Target, a Leptospira thioesterase (possibly one domain of it): MKTEELTEIRKGHSTQIAIRWDELDPNSHVNNKNFQGYLDEARMRAMRDWGFSMEKLKTQSFGPVILSIQLDFKREINYPETILIESDLFLKTATRAVFQQKIICQSNQMVSCNASTDWVILNLNSKRPAKFLEAIGLEKPV

Starting binder, a nanobody: QVQLQESGGGLVQAGGSLRLSCAASGNISIINNMGWYRQAPGKEREFVAAIYLDGITSYADSVKGRFTISRDNAKNTVYLQMNSLKPEDTAVYYCASNLGEYWGQGTQVTVSS

Co-folded model of the target and the binder:
Amino acid sequence: MKTEELTEIRKGHSTQIAIRWDELDPNSHVNNKNFQGYLDEARMRAMRDWGFSMEKLKTQSFGPVILSIQLDFKREINYPETILIESDLFLKTATRAVFQQKIICQSNQMVSCNASTDWVILNLNSKRPAKFLEAIGLEKPV
Amino acid sequence: QVQLQESGGGLVQAGGSLRLSCAASGNISIINNMGWYRQAPGKEREFVAAIYLDGITSYADSVKGRFTISRDNAKNTVYLQMNSLKPEDTAVYYCASNLGEYWGQGTQVTVSS
């Protein structure tokens, strides 16, 4: 889905993570299973830095729930390396948002992975998805 | 579409300094990062420096400490300050946005001994 067609909430957050030796597979490349961990950390840091921290959501009886993840692996990551994870957040529907993220090798600026993560903020009392912008405090509740 | 226009290239003696500029126009709202790459004759294009929307910068090891990337958001312009230039820095320097989705036409930098 083209990001230009979605309503932007926030964009341009970057997270730096130094690759650890124990994250390599037998072929001396970062094991693909670790990519989701890097992406998850970046989403959490982005939300906190934008003022929508998980602690704040919990005090309002809201909880994030991931609906789907799509990863497109472009290039291996070697050690040593520091990666940059660029994160953009868009509104997809009144209740759904999508993170669009890239994992980038800092040394050469090559993209290693593109990722799209669809998610909602669940109202923990009603067990239903909240209106996204209201849950994160960018719009007043109706 | 994004259009990128480089300027500031030229001939300079070793040890000298030069400042490159890259002005962005068109659909500026889609730009997440901007950077500089260079290509010397007979060599592959290589990364030089990048600046991200949140102000984080990255540099190739060969230029770290000598080159500085910066941005003027009001002018949609990125700068590459190149100090302590060496003959090995001689190349065509290209501005790029979004990790090479859009490219400028390039500006020649020549460093003489």

The site is mostly strand: the target's Glu8, His13, Ser14, Gln16, Leu84, Glu86, Asp88, Phe90 and Ile104. Loops add Lys11, Gly12, Gln106 and Gln109, and a helix adds Asp49. Numbering is sequential along each chain, with no antibody scheme.

All structures and binding outcomes here are computed, and none has been measured. Each variant is made from the baseline, the best design so far, and compared with it.

## S58R

Q: The binder's Ser58, in CDR2, rests against the target's Gln106. Would S58R be predicted to outcompete the baseline?

A: No, plausibly it would lose. No reliable binding pose emerges, perhaps because arginine is too long for this spot.

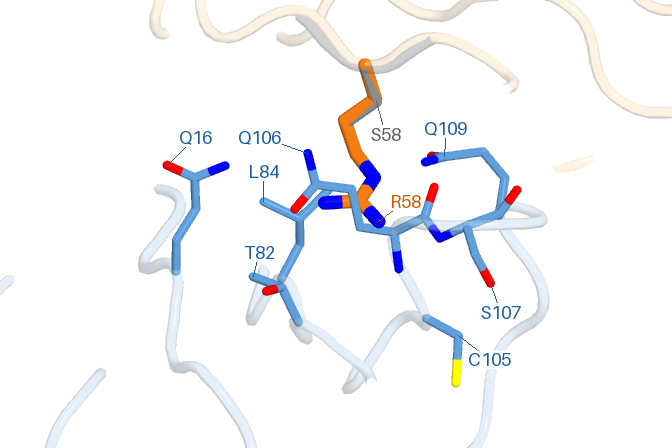
S58R on the baseline's pose, with the old side chain gray, the new one orange and target residues, including Leu84 and Gln106, blue. Here and below, any dashes link polar atoms that lie close in one sampled model; the text follows the consensus of the predictions, so the two can differ.

## I31M

Q: In CDR1, Ile31 only grazes the target's Lys11. Does I31M weaken predicted binding?

A: Yes, it comes out weaker, with an uncertain pose. So faint a contact doesn't explain the loss.

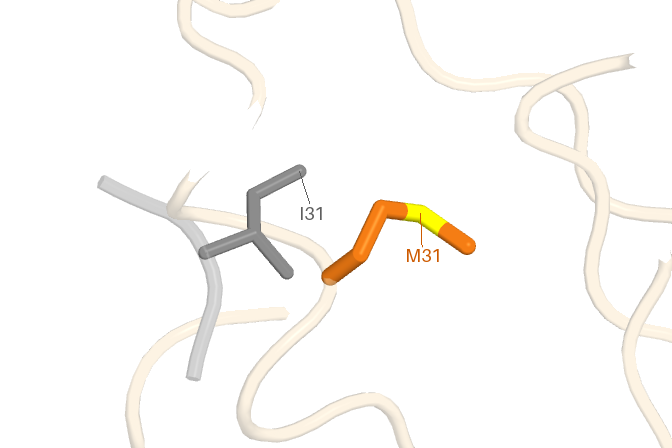
I31M on the baseline's pose, with no target residue close enough to draw.

## I31D+N32Y+Y52R+L99F

Q: Ile31 brushes the target's Lys11, while the binder's Asn32 hydrogen-bonds to Lys11 and Asp88 and touches Glu86. Its Tyr52 meets Leu84, Glu86 and Ile104 and bonds to Gln109, and its Leu99, in CDR3, touches Ile104. Does I31D+N32Y+Y52R+L99F gain or lose predicted affinity?

A: It loses affinity in the model, and its placement is unclear. No single mutation can be blamed.

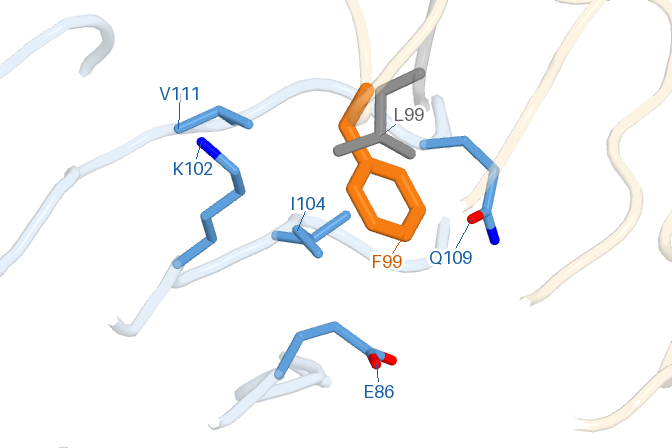
L99F with target residues including Lys102, Ile104 and Val111.

## N32R

Q: I only have budget for predicted improvements. Does N32R qualify, replacing CDR1's hydrogen bonds from Asn32 to the target's Lys11 and Asp88?

A: It qualifies; predicted binding goes up, and N32R joins the baseline. Arg32 forms salt bridges with the target's Glu86 and Asp88. A positive charge facing this acidic pair probably outweighs the lost hydrogen bonds, including the one from the binder's Asn33 to Glu86.

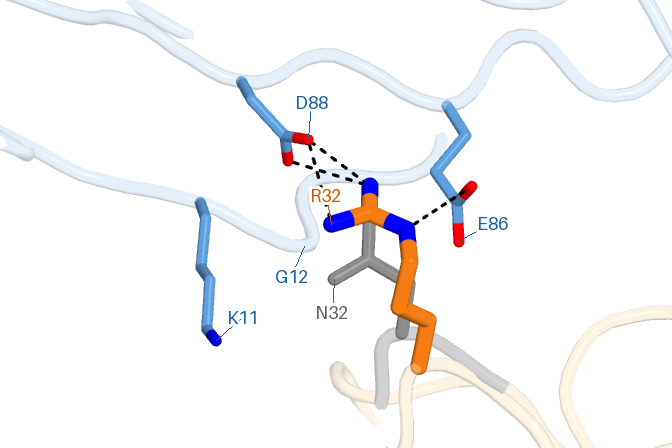
N32R with the target's Lys11, Glu86 and Asp88.

## Y52W

Q: CDR2's Tyr52 now lies against the target's Leu84 and hydrogen-bonds to Gln109. Going by the prediction, would I regret ordering Y52W?

A: Probably; modelled binding gets far worse, with no trustworthy pose. The larger ring may not fit among its present neighbours.

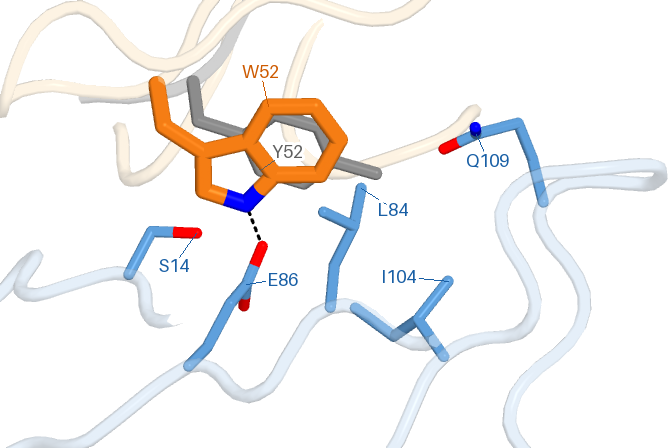
Y52W with the target's Leu84, Glu86 and Gln109.

## Y52R

Q: Y52R trades that same ring, beside the target's Leu84 and Gln109, for a positive charge. Would it be expected to outcompete the baseline?

A: No, it would plausibly lose by a wide margin, and its pose is unresolved. Despite the target's nearby Glu86, arginine seems a poor substitute for an aromatic ring against leucine.

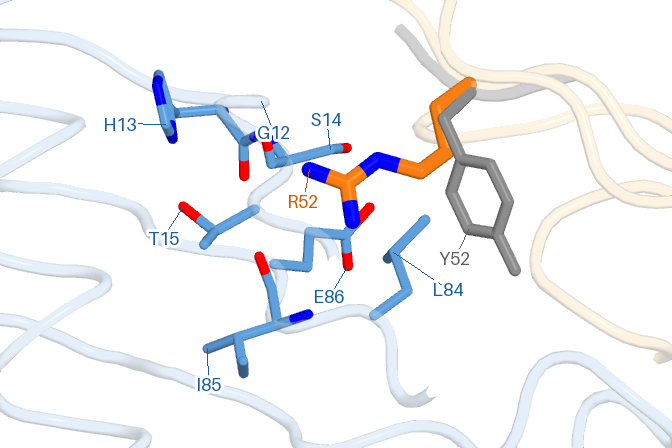
Y52R on the baseline's pose, with the target's Ser14, Leu84 and Glu86.

## N33Y

Q: CDR1's Asn33 makes only glancing contact with the target's Glu86. Does N33Y make a weaker binder in the model?

A: Yes, predicted binding is much weaker, without a dependable pose. A bulky ring might crowd the binder's neighbouring Arg32.

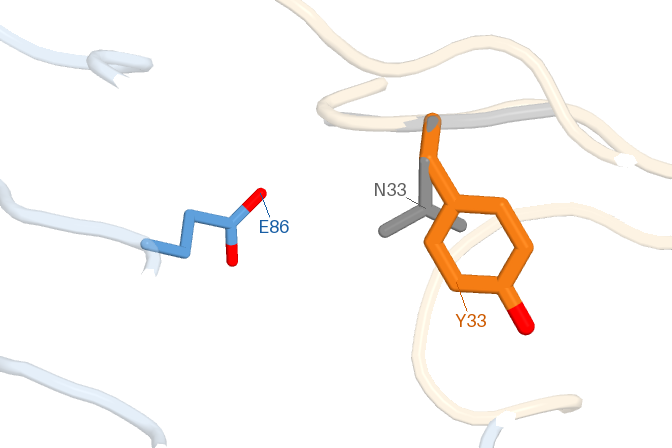
N33Y on the baseline's pose, with the target's Glu86.

## Y52F

Q: Y52F removes the hydroxyl from Tyr52, which touches the target's Leu84 and bonds to Gln109. Does it gain or lose predicted affinity?

A: Neither; computed affinity is about the same, and the baseline keeps Tyr52. Phe52 contacts the target's Leu84, Glu86, Ile104 and Gln109. The binder's Ser58 and Asn33 gain hydrogen bonds to Gln109 and Glu86 respectively, while Arg32 loses its Glu86 salt bridge. The ring seems to matter more than the hydroxyl.

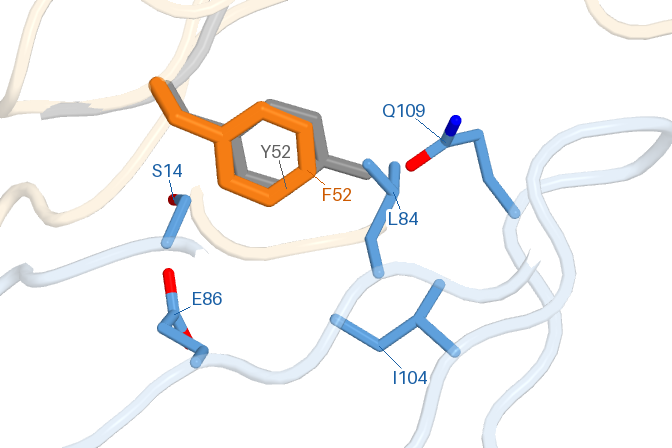
Y52F with the target's Leu84, Glu86, Ile104 and Gln109.

## I56V

Q: CDR2's Ile56 sits against the target's Ser14 and Gln16. Does I56V earn a place in my budget?

A: It does; predicted binding rises, and I56V is carried forward. Val56 touches the same residues with a shorter side chain, so the contacts don't explain the gain.

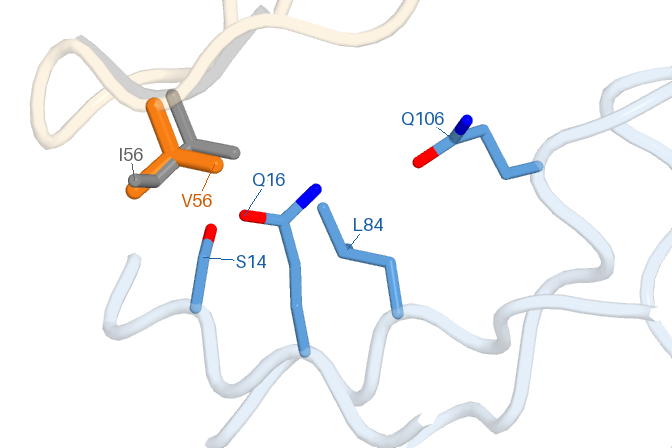
I56V with the target's Ser14 and Gln16.

## L53Y

Q: CDR2's Leu53 leans on the target's Lys11 and Gly12. Is L53Y an order I'd be expected to regret?

A: Probably; predicted binding falls sharply, and no convincing pose appears. The loop as it stands may be unable to seat a tyrosine there.

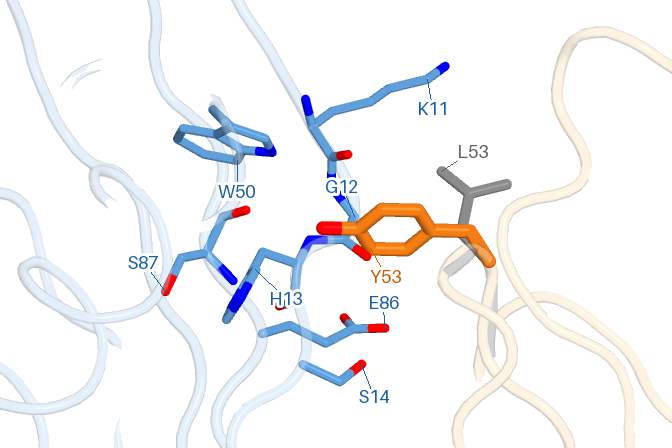
L53Y on the baseline's pose, with the target's Lys11, Gly12 and His13.

## Y52W with Val56

Q: The binder's Tyr52 still meets the target's Leu84 and Gln109. Would Y52W be predicted to beat the baseline that carries Val56?

A: No, it would plausibly lose heavily, again with an uncertain pose. Shortening residue 56 apparently isn't enough to accommodate tryptophan.

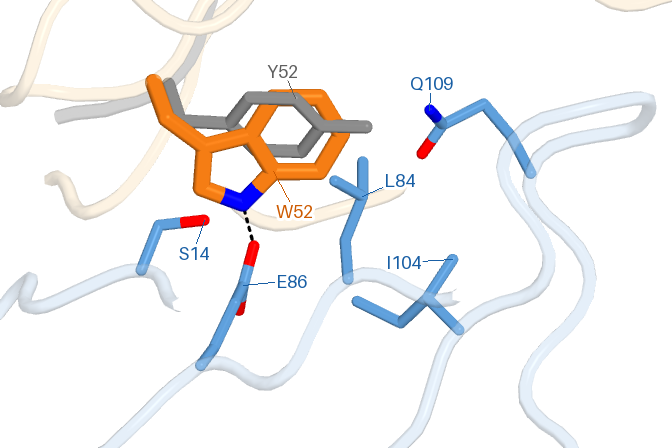
Y52W with the target's Ser14, Leu84 and Gln109.

## S58V

Q: The binder's Ser58 touches the target's Gln106. Does S58V weaken predicted binding?

A: No, it strengthens it in the model, and S58V enters the baseline. Val58 keeps the Gln106 contact. The binder's Tyr52 now reaches the target's Ile104, while Val56 lets go of Gln16. A compact, nonpolar side chain may fill this spot better than small serine or long, charged arginine.

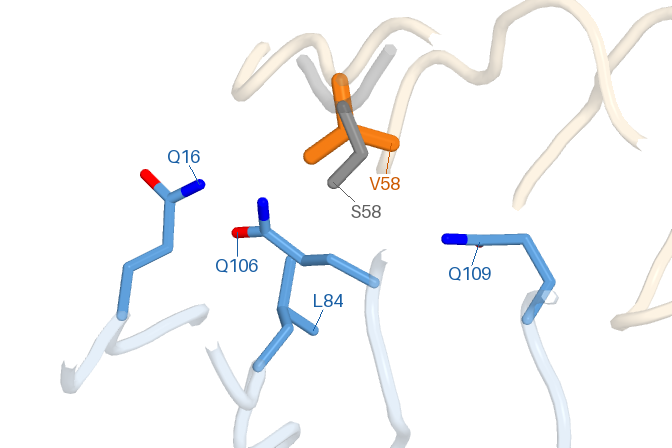
S58V with the target's Leu84, Gln106 and Gln109.

## D54N

Q: CDR2's Asp54 lies along the target's Gly12, His13 and Ser14, hydrogen-bonding to Ser14's side chain and backbone. Does D54N gain or lose predicted affinity?

A: It loses a great deal in the model. Asn54 keeps the hydrogen bonds but not the close packing. Elsewhere, the binder's Arg32 loses its salt bridge to Glu86, and Val56 leaves Ser14. These shifts may cost more than the new contacts repay, such as the binder's Asn33 bonding to Glu86.

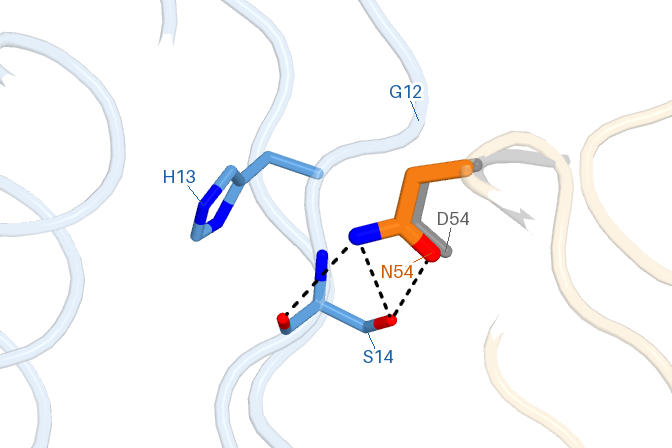
D54N with the target's Gly12, His13 and Ser14.

## Y52W with Val56 and Val58

Q: The binder's Tyr52 now touches the target's Leu84, Glu86 and Ile104 and bonds to Gln109. Does Y52W qualify for my budget on this baseline?

A: It doesn't; predicted binding drops steeply, and the pose is unreliable. Tryptophan still seems mismatched to the surrounding loop.

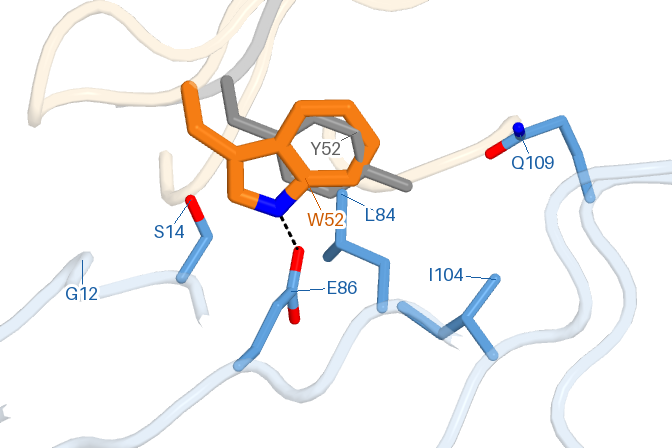
Y52W with the target's Leu84, Glu86, Ile104 and Gln109.

## Y52W+L53Y+D54N+V58I

Q: In CDR2, Tyr52 meets the target's Leu84, Glu86, Ile104 and Gln109, and Leu53 meets Lys11 and Gly12. Asp54 lines Gly12 through Ser14, and Val58 touches Gln106. Would I be expected to regret Y52W+L53Y+D54N+V58I?

A: No, it improves predicted binding and becomes the baseline. Trp52 spans the target's Gly12, Ser14, Leu84 and Glu86, hydrogen-bonding to Glu86. Tyr53 bonds to Lys11 and pairs backbone to backbone with Gly12. Asn54 bonds to His13 and Ser14's backbone, and Ile58 touches both Leu84 and Gln106. In CDR1, the backbones of Ile28 and Ile31 gain hydrogen bonds to Lys11.

Y52W, L53Y and D54N each fared far worse alone, and V58I has no separate test, so none gets individual credit. The mutations probably let the loop settle into an arrangement that depends on their combination.

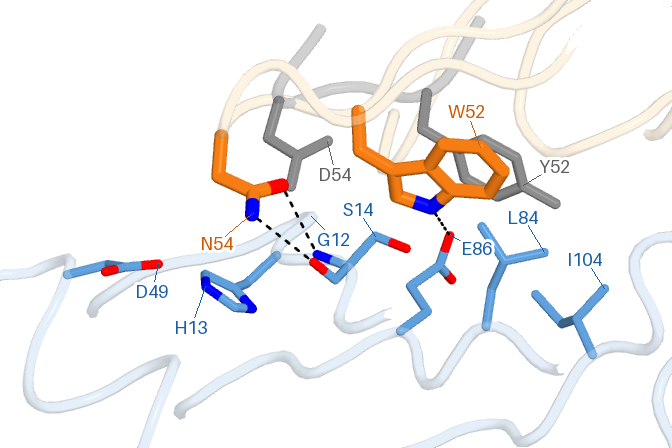
Y52W and D54N with the target's Gly12, His13, Ser14, Leu84 and Glu86.

## S29F

Q: CDR1's Ser29 hydrogen-bonds through its backbone to the target's Lys11. Would S29F be predicted to outcompete the baseline?

A: No, it would plausibly fall far behind, with no clear pose. Phenylalanine has the same backbone atoms, but its bulk may distort the loop that holds Lys11.

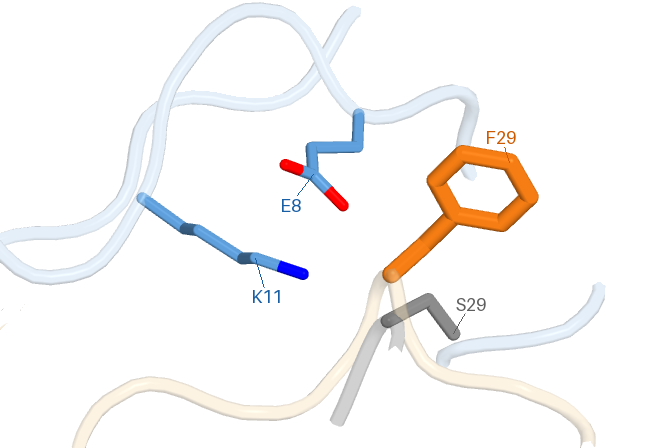
S29F with the target's Glu8 and Lys11.

## N54Y

Q: The binder's Asn54 hydrogen-bonds to the target's His13 and the backbone of Ser14. Does N54Y weaken predicted binding?

A: Yes, modelled binding is far weaker, and the pose is doubtful. Tyrosine is probably too long to make these close bonds.

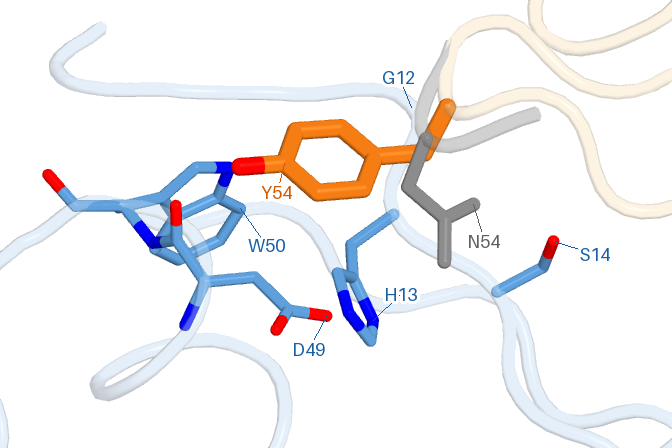
N54Y with the target's His13, Ser14, Asp49 and Trp50.

## R32Y

Q: The binder's Arg32 forms a salt bridge with the target's Asp88 and touches Glu86 and the like-charged Lys11. Does R32Y gain or lose predicted affinity?

A: It loses much of its computed affinity and has no credible pose. Tyrosine cannot form the salt bridge, which seems worth more than relief from Lys11's repulsion.

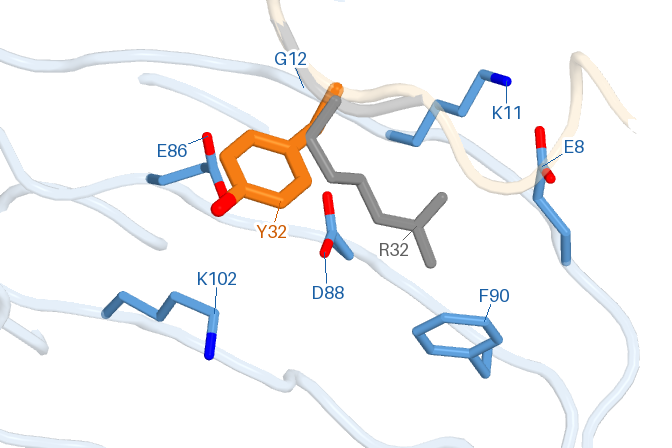
R32Y on the baseline's pose, with the target's Lys11, Glu86 and Asp88.

## What the target wants

The best design overall carries N32R+Y52W+L53Y+D54N+I56V+S58I relative to the start. It is predicted to bind far better, with a confidently modelled interface.

Its sequence: QVQLQESGGGLVQAGGSLRLSCAASGNISIIRNMGWYRQAPGKEREFVAAIWYNGVTIYADSVKGRFTISRDNAKNTVYLQMNSLKPEDTAVYYCASNLGEYWGQGTQVTVSS

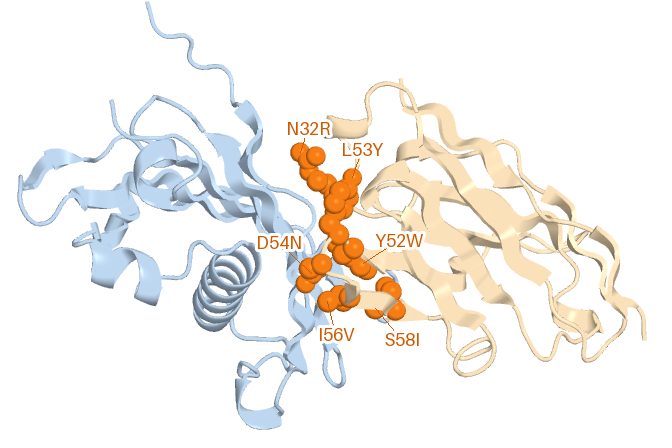
The final complex, with the target pale blue, the binder pale orange and side chains that differ from the start as orange spheres.

In CDR1, the predictions favor arginine at 32, facing the target's Glu86 and Asp88. They also favor keeping the binder's Ser29 and Ile31, whose backbones join Ile28's in holding the target's Lys11.

In CDR2, they favor an aromatic ring at 52 over the target's Leu84, and a short polar side chain at 54 against His13 and Ser14. Valine suits 56, and a branched, nonpolar residue suits 58, beside the target's Gln106. Trp52, Tyr53 and Asn54 are favored only as a set, together with Ile58.

The predictions argue against introducing those three singly, against arginine at binder positions 52 or 58, and against aromatic rings at 29, 32, 33 or 54.